Side-chain substitutions in a minibinder against a flavodoxin domain-containing protein

The target was a flavodoxin domain-containing protein from Lachnospiraceae.

Target sequence: MRVMVVYESGTGFTRQYAEWIGEDLNCPVKPVKEVSARMAGEYDLIIYGGWVMGNMIMGLGRMKKMNPKRLVVFAVGASPEDEKTGEEIQSANQTGDLPFYYLEGGLRYKRLGFIQKMLLRIVRKSLAKKENKTEREAEMVRLLASSFDHADRAKIRTLVQSVSGSAAS

Starting binder sequence: SDPAYVLLDAIMHGLDTEAAYRAIVRGFIRFAREYNVPRDLRIEARDAFRDHARNSPDAGVRQAWEDLKGDLDALVAEN

A model of the two together, with the target as the first chain:
Amino acid sequence: MRVMVVYESGTGFTRQYAEWIGEDLNCPVKPVKEVSARMAGEYDLIIYGGWVMGNMIMGLGRMKKMNPKRLVVFAVGASPEDEKTGEEIQSANQTGDLPFYYLEGGLRYKRLGFIQKMLLRIVRKSLAKKENKTEREAEMVRLLASSFDHADRAKIRTLVQSVSGSAAS
Amino acid sequence: SDPAYVLLDAIMHGLDTEAAYRAIVRGFIRFAREYNVPRDLRIEARDAFRDHARNSPDAGVRQAWEDLKGDLDALVAEN
């Protein structure tokens, strides 16, 4: 089975996961901008990953238009992994029966511009003032105090095992 | 989805592409309404979004401001 990992370039977390997957599967890894429909058609399986913006997986629409034979999707975002986050992303992107994986990325505060830092200040202040915060809101207040990186190579293991298992059978 | 996490995802990608700019502005509007961001901070954010877009070399970012400025003005006008 010929496999390729394709990713949308973003903050670096998506690329890092794509490279880990490609290394574990011993397959090519390419940014989506370098992939044509003809190239995608040369593979039996495309593993596509994108970063999340407004619940949309960036570049997934472009990848779908290439009509790959089989598609596995992963999304990278700052939100903690949970069933609700995954369901909302899947719905917004109309993944249907496509295998889907949500992977946590991070926030590198030092790399943010003035406007980004101003917005984070507004978010943190508004959440800090709120009475009866949810657990997720309280976690956000703590996370916004500094940089965080929740990227974890172990998190791709289920995806890799699923693809390797399909290839063997 | 929690508007705070939706906005956080948008913030981390910056404002220099049309897609990123639209996501961050729409995410802010939703967050500001849900979390009752004070009017002075809504004004601060709108003015920053405007100034950023006006100084942007990207035509898509400049057009995104034109498309979204009405929504931002409405957000600022809310009590």
């Amino acid at each position: 089975m010929r496999v390729m990992v394709v990713y949308e370039s973003g903050t670096g977390f998506t690329r890092q996961y794509a490279e880990w997957i490609g290394e574990d599967l011993n397959c090519p890894v390419k940014p989506v901008k370098e992939v044509s429909a003809r190239m995608a058609g040369e593979y039996d399986l495309i593993i596509y990953g994108g970063w999340v913006m407004g619940n949309m997986i960036m570049g997934l629409g472009r990848m779908k238009k290439m009509n790959p034979k089989r598609l596995v999707v992963f999304a990278v975002g700052a939100s903690p992994e949970d069933e609700k986050t995954g369901e909302e992303i899947q719905s917004a992107n109309q993944t249907g029966d496509l295998p889907f994986y949500y992977l946590e990325g991070g926030l590198r505060y030092k790399r943010l511009g003035f406007i980004q830092k101003m917005l984070l200040r507004i978010v943190r202040k508004s959440l800090a003032k709120k009475e009866n915060k949810t657990e997720r809101e309280a976690e956000m207040v703590r996370l916004l105090a500094s940089s965080f990186d929740h990227a974890d190579r172990a998190k791709i293991r289920t995806l890799v095992q699923s693809v390797s298992g399909s290839a063997a059978s | 989805s929690d508007p705070a996490y939706v906005l956080l995802d948008a913030i981390m990608h910056g404002l220099d592409t049309e897609a990123a700019y639209r996501a961050i502005v729409r995410g802010f509007i939703r967050f500001a309404r849900e979390y009752n961001v004070p009017r002075d901070l809504r004004i601060e954010a709108r003015d920053a979004f405007r100034d950023h877009a006006r100084n942007s070399p990207d035509a898509g970012v400049r057009q995104a401001w034109e498309d979204l400025k009405g929504d931002l003005d409405a957000l600022v006008a809310e009590n």

All structures and effects on binding described here were computed, and none was measured by experiment.

Trial 1 made F28M and L41R in the starting design, and predicted binding held. In binder helix 2, methionine lay against target L119 and I122 as phenylalanine had, suggesting that this greasy patch did not require a ring. In helix 3, R41 still touched target I122, although binder E44 lost its salt bridge to target R121. The starting design remained the running best.

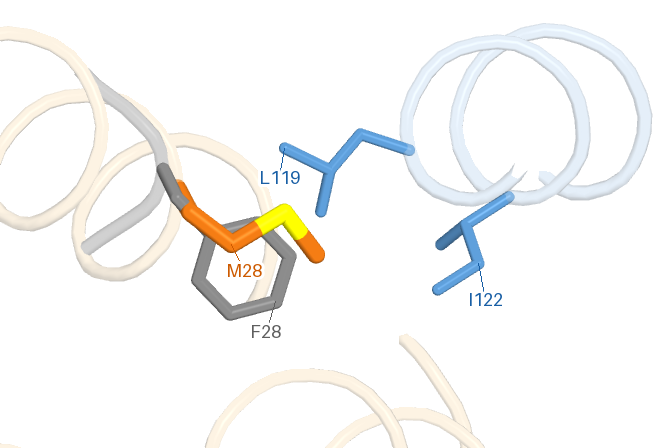
Binder F28M beside target L119 and I122, with the old side chain gray, the new one orange and target residues blue. Only one of the repeated predictions is pictured each time, with dashes for its possible hydrogen bonds; some don't hold up in repeat predictions, and the text doesn't count them.

The Y5F, V6N and D9Y variant of trial 2 kept its predicted affinity. In helix 1, F5 retained target R136 and M140 but exchanged S79 and P80 for M53 and G54, while binder N6 found no lasting partner. Position 9 traded a hydrogen bond to the backbone of target A78 for packing against M58. Gains and losses may have balanced, and nothing was carried forward.

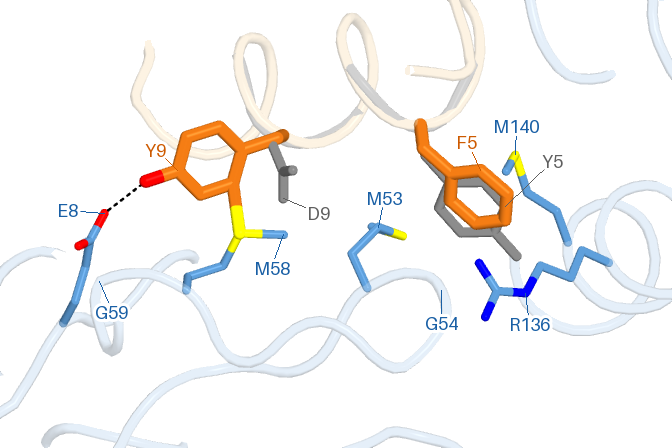
Binder Y5F and D9Y near target M53, G54, M58, R136 and M140, with the old binder overlaid on the new pose.

Modelled binding after I11F, V37I and L41I, in trial 3, deteriorated sharply. Binder I11 had nestled against target Q116, L119 and L120, with a backbone hydrogen bond to Q116, whereas phenylalanine kept only the leucines. Binder loop residue 37 left target I122 and merely grazed S126, while binder I41 stayed on I122. The bulky ring may have disturbed the seating of helix 1, but its effect was not isolated. All three were discarded.

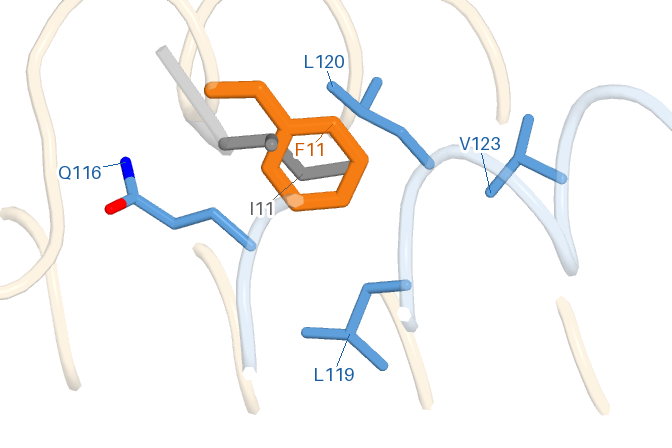
Binder I11F among target Q116, L119, L120 and V123.

Trial 4 introduced L7A, L15E and A48T, and predicted binding worsened. Alanine in helix 1 scarcely reached target V123, against which leucine had rested. Binder loop residue 15 left target I115 for G10 and brought a negative charge near target E8. Lost packing and charge repulsion plausibly outweighed the wider reach of T48 in helix 3, which added target F114 and M118 to I115. The running best stood.

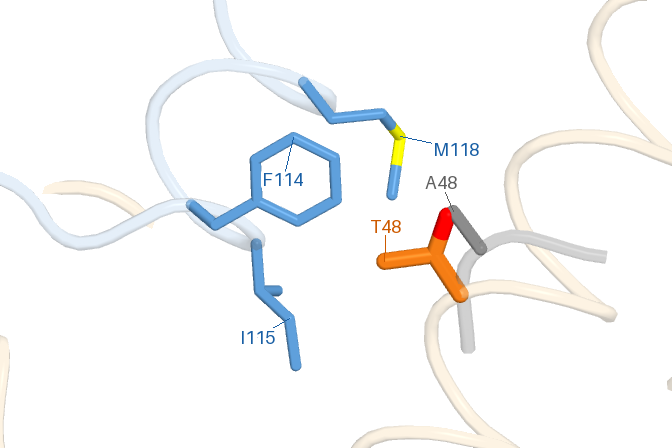
Binder A48T with target F114, I115 and M118.

The R26M, A45V and V76I variant of trial 5 retained its computed affinity. Binder positions 26 and 76, in helices 2 and 4, had no stable target contact before or after. In helix 3, valine settled against target M118 and L119, which alanine had only brushed, but binder F28 lost target I122. Packing seemed to have been redistributed, and the variant was not adopted.

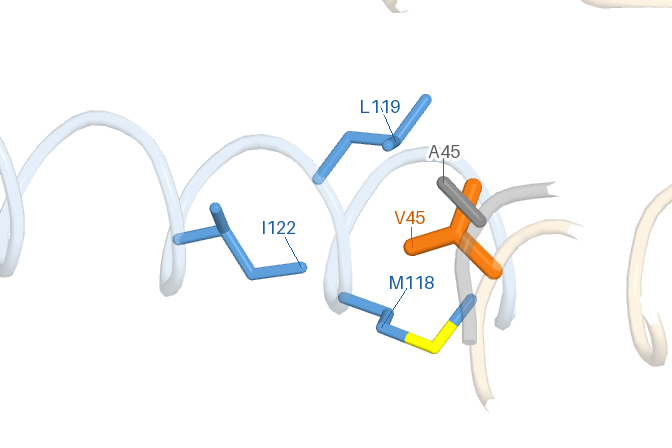
Binder A45V with target M118, L119 and I122.

In trial 6, predicted binding after L7H, A20M and V37F deteriorated greatly. Originally, L7 in helix 1 had rested on target V123, A20 in helix 2 had skimmed target M53, and loop residue V37 had leaned on target I122. The variant could not be placed reliably on the target, so no new contacts could explain the loss, and it was dropped.

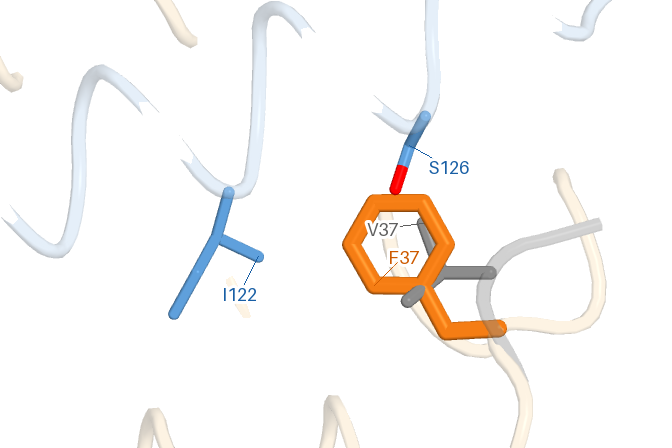
Binder V37F with target I122 and S126.

Trial 7 combined G14Y, Y35I and L41E, and modelled binding worsened. In helix 2, isoleucine lacked the hydroxyl of Y35 and lost the hydrogen bond to target E137, though it kept L127 and K130 and added S126. Binder E41 gained a salt bridge to target K125, while binder Y14 hardly engaged the target. Replacing a flexible loop glycine may have strained the backbone, but the contacts did not settle the cause. None was retained.

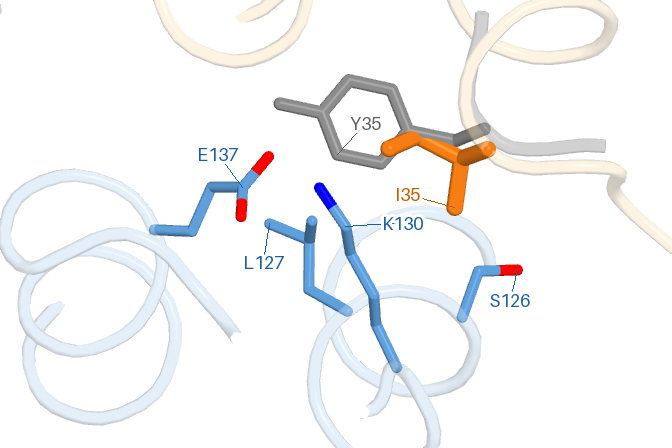
Binder Y35I with target S126, L127, K130 and E137.

The L7D, L8M and L41Y variant of trial 8 lost predicted affinity. In helix 1, M8 preserved the packing against target A78, M140 and L144, and in helix 3, Y41 lay on target I122 and K125. Binder D7, however, lost target V123 altogether. A short, charged side chain facing a hydrophobic surface was the likeliest cause, consistent with the other trials that replaced L7. The running best was unchanged.

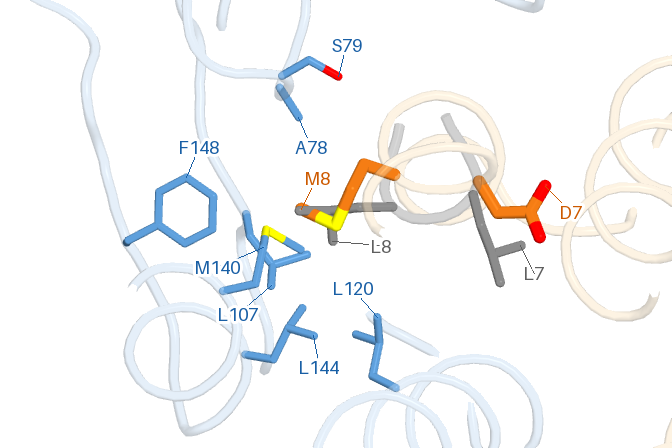
Binder L8M and L7D near target A78, L107, L120, M140 and L144.

Trial 9 made Y5Q, V6A and L8V in helix 1, and computed binding held. Q5 kept only target M140, binder A6 made no steady contact, and binder V8 touched target L120 and L144 but no longer A78 or M140. Binder D9 also lost its hydrogen bond to target A78. This stretch appeared tolerant of smaller side chains, but the substitutions were not kept.

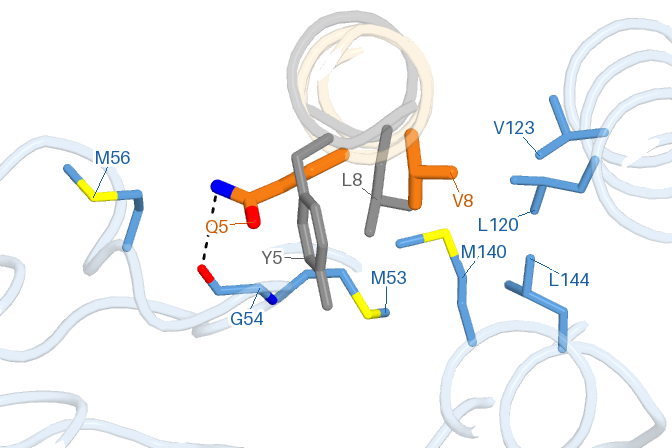
Binder Y5Q and L8V near target L120, V123, M140 and L144, with the old binder overlaid on the new pose.

Predicted binding after Y5L, L8I and F49W, in trial 10, remained comparable. Binder L5 covered the tyrosine's patch except for target P80, and binder I8 exchanged target A78 for L120 and V123. In helix 3, the larger ring of W49 still met only target L119. These hydrophobic replacements apparently did equivalent work, and the running best stayed in place.

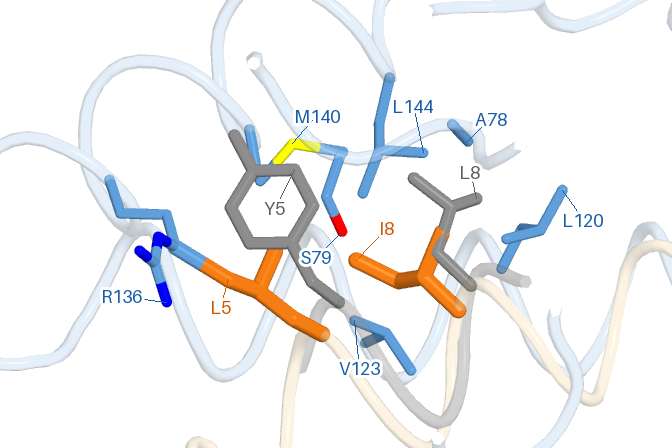
Binder Y5L and L8I near target S79, L120, V123, R136, M140 and L144.

The Y35M and F49I variant of trial 11 kept its modelled affinity. Binder M35 lay along target S126, L127 and K130 without the hydrogen bond to E137, and binder I49 no longer reached target L119. Neither lost interaction therefore seemed essential, which argued against blaming trial 7 on that hydrogen bond alone. Neither substitution was carried forward.

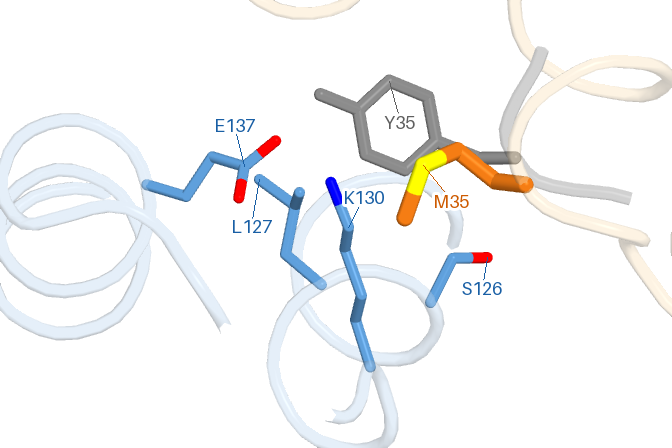
Binder Y35M with target S126, L127, K130 and E137.

In trial 12, computed binding after A4Y, A10V and Y35R deteriorated severely. Helix 1 gained packing, with Y4 adding target V123 and V10 closing on target M53. Binder R35, however, gave up the tyrosine's contacts and placed a positive charge beside target K130. Since methionine had been tolerated there, repulsion and lost packing offered a reasonable explanation, although crowding in helix 1 remained possible. The variant was rejected.

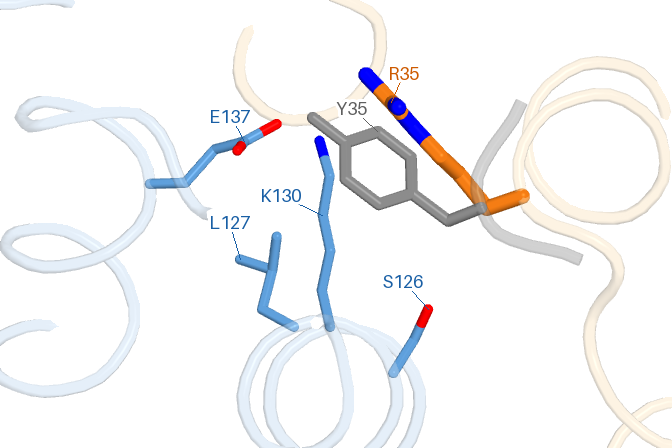
Binder Y35R with target S126, L127, K130 and E137.

Trial 13 introduced A4M, Y5A and E44V, and predicted binding held. Binder A5 surrendered nearly all the tyrosine's packing, while neighbouring M4 extended beyond target L127 and M140 to R136 and E137, perhaps compensating. In helix 3, V44 kept target M118 but could not pair with R121, so that salt bridge again looked dispensable. The running best was not replaced.

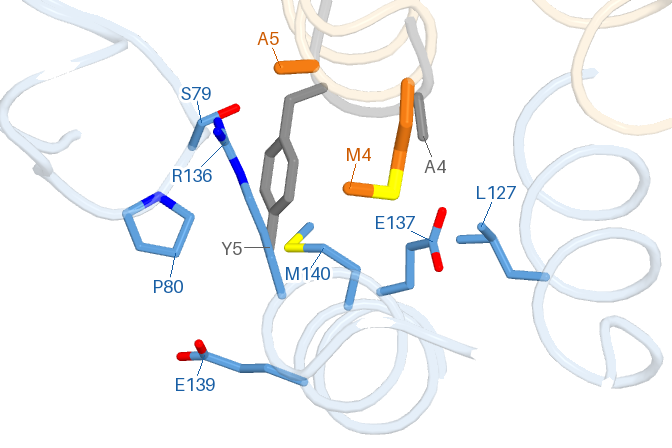
Binder Y5A and A4M near target S79, P80, L127, R136, E137 and M140.

The D2N and A45M variant of trial 14 maintained its predicted affinity. Asparagine removed a negative charge in the binder's opening loop from the vicinity of target E137. Binder M45 packed against target M118, L119 and I122, all scarcely within reach of alanine. Both changes looked chemically favorable, so the contacts did not explain the absence of a gain. Neither was kept.

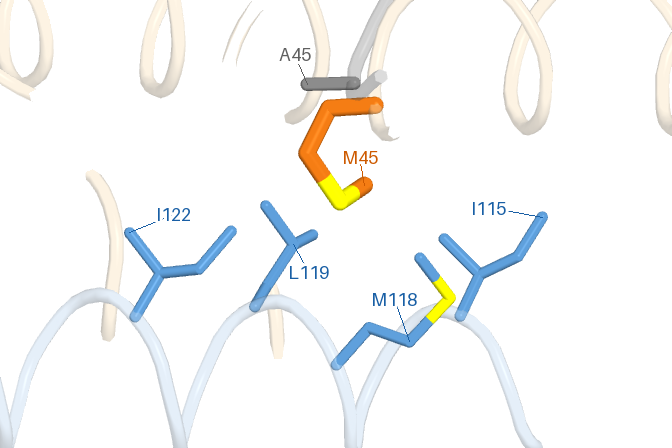
Binder A45M with target I115, M118, L119 and I122.

Modelled binding after D9T and F31Y, in trial 15, remained comparable. Binder T9 exchanged the hydrogen bond to target A78 for packing against M53. In helix 2, Y31 stayed on target V123 and formed hydrogen bonds to its backbone and to target S126. Such bonds may only have repaid the cost of taking a hydroxyl out of water. The starting design was still the running best.

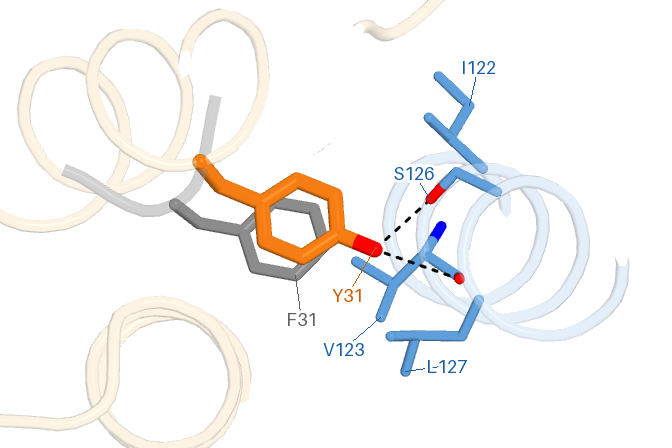
Binder F31Y with target I122, V123, S126 and L127.

Trial 16 made M12L and A20G, and predicted binding improved. In helix 1, M12 had only loosely approached the target, whereas leucine packed against target W51, L107 and L112. In helix 2, G20 grazed target M53 just as alanine had. A closer fit by the branched, less flexible leucine was the more evident explanation, though neither substitution was tested alone. Both entered the new running best.

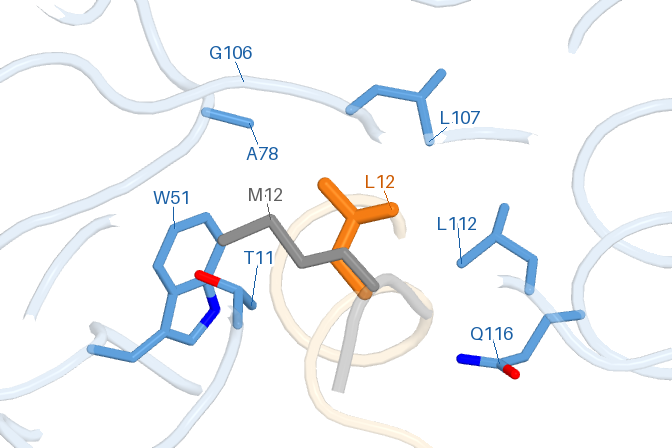
Binder M12L near target W51, G106, L107 and L112.

The L12Q, A19L and L41D variant of trial 17 gained predicted affinity over that new running best. Binder Q12 released target W51 and L112, kept L107, and hydrogen-bonded to the backbone of G106. Binder D41 stayed on target I122 and formed a salt bridge with K125, while L19 in helix 2, like alanine, only brushed target M53. Nearby, binder L8 gained target L107 and binder H13 bonded to the backbone of target V52, although binder D9 lost a backbone hydrogen bond to target W51.

Glutamine's amide plausibly suited the exposed backbone of the target loop. The salt bridge may also have helped, but a similar one had accompanied a loss in trial 7, and no single substitution could be credited. All three were carried forward.

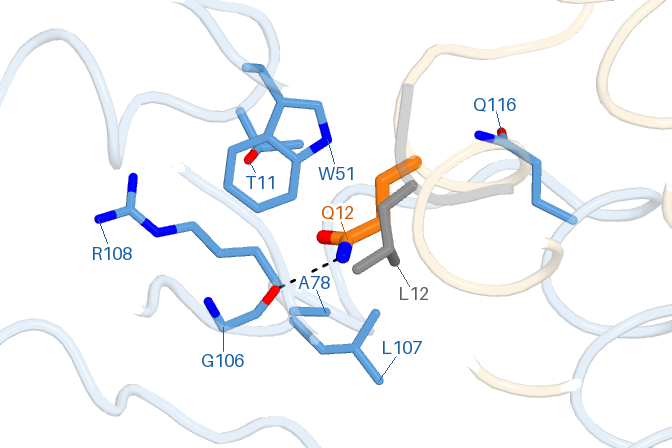
Binder L12Q near target W51, G106, L107 and R108.

The best design overall came from trial 17 and differed from the start by M12Q, A19L, A20G and L41D. Its interface was modelled with confidence, and it was predicted to bind better than the starting design.

Final binder sequence: SDPAYVLLDAIQHGLDTELGYRAIVRGFIRFAREYNVPRDDRIEARDAFRDHARNSPDAGVRQAWEDLKGDLDALVAEN

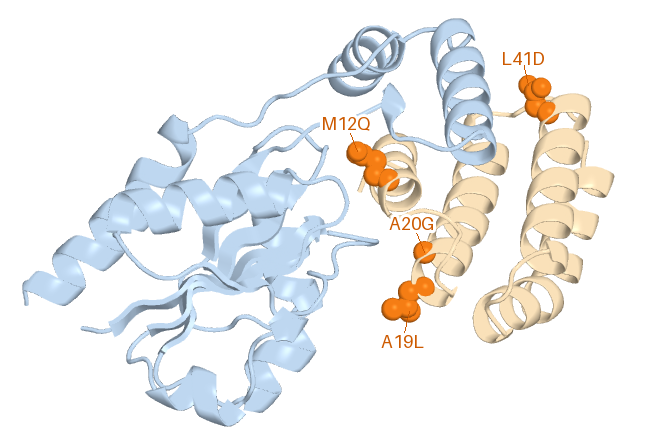
The final complex, with the target pale blue, the binder pale orange and the side chains changed by M12Q, A19L, A20G and L41D as orange spheres.

Taken together, the predictions favored a binder that covered the target's helical face from I115 to L127 with hydrophobic side chains, particularly binder L7, I11, L15 and V37. Every variant that replaced one of these fared worse, although always alongside other substitutions. Binder F28, F31 and a large uncharged residue at 35 extended that cover. Toward the target's loops, the favored design used binder Q12 and H13 to bond to the backbone of target G106 and V52, and on helix 3 it set an aspartate at 41 opposite target K125.

Binder positions 5, 8, 9, 44, 45 and 49 accepted different side chains without a predicted gain, so added contact alone was not enough. The predictions disfavored combinations that put a small or polar residue at 7, an aromatic ring at 11, a bulky residue in place of G14 or V37, or like charges together, as with binder E15 near target E8 and binder R35 near target K130.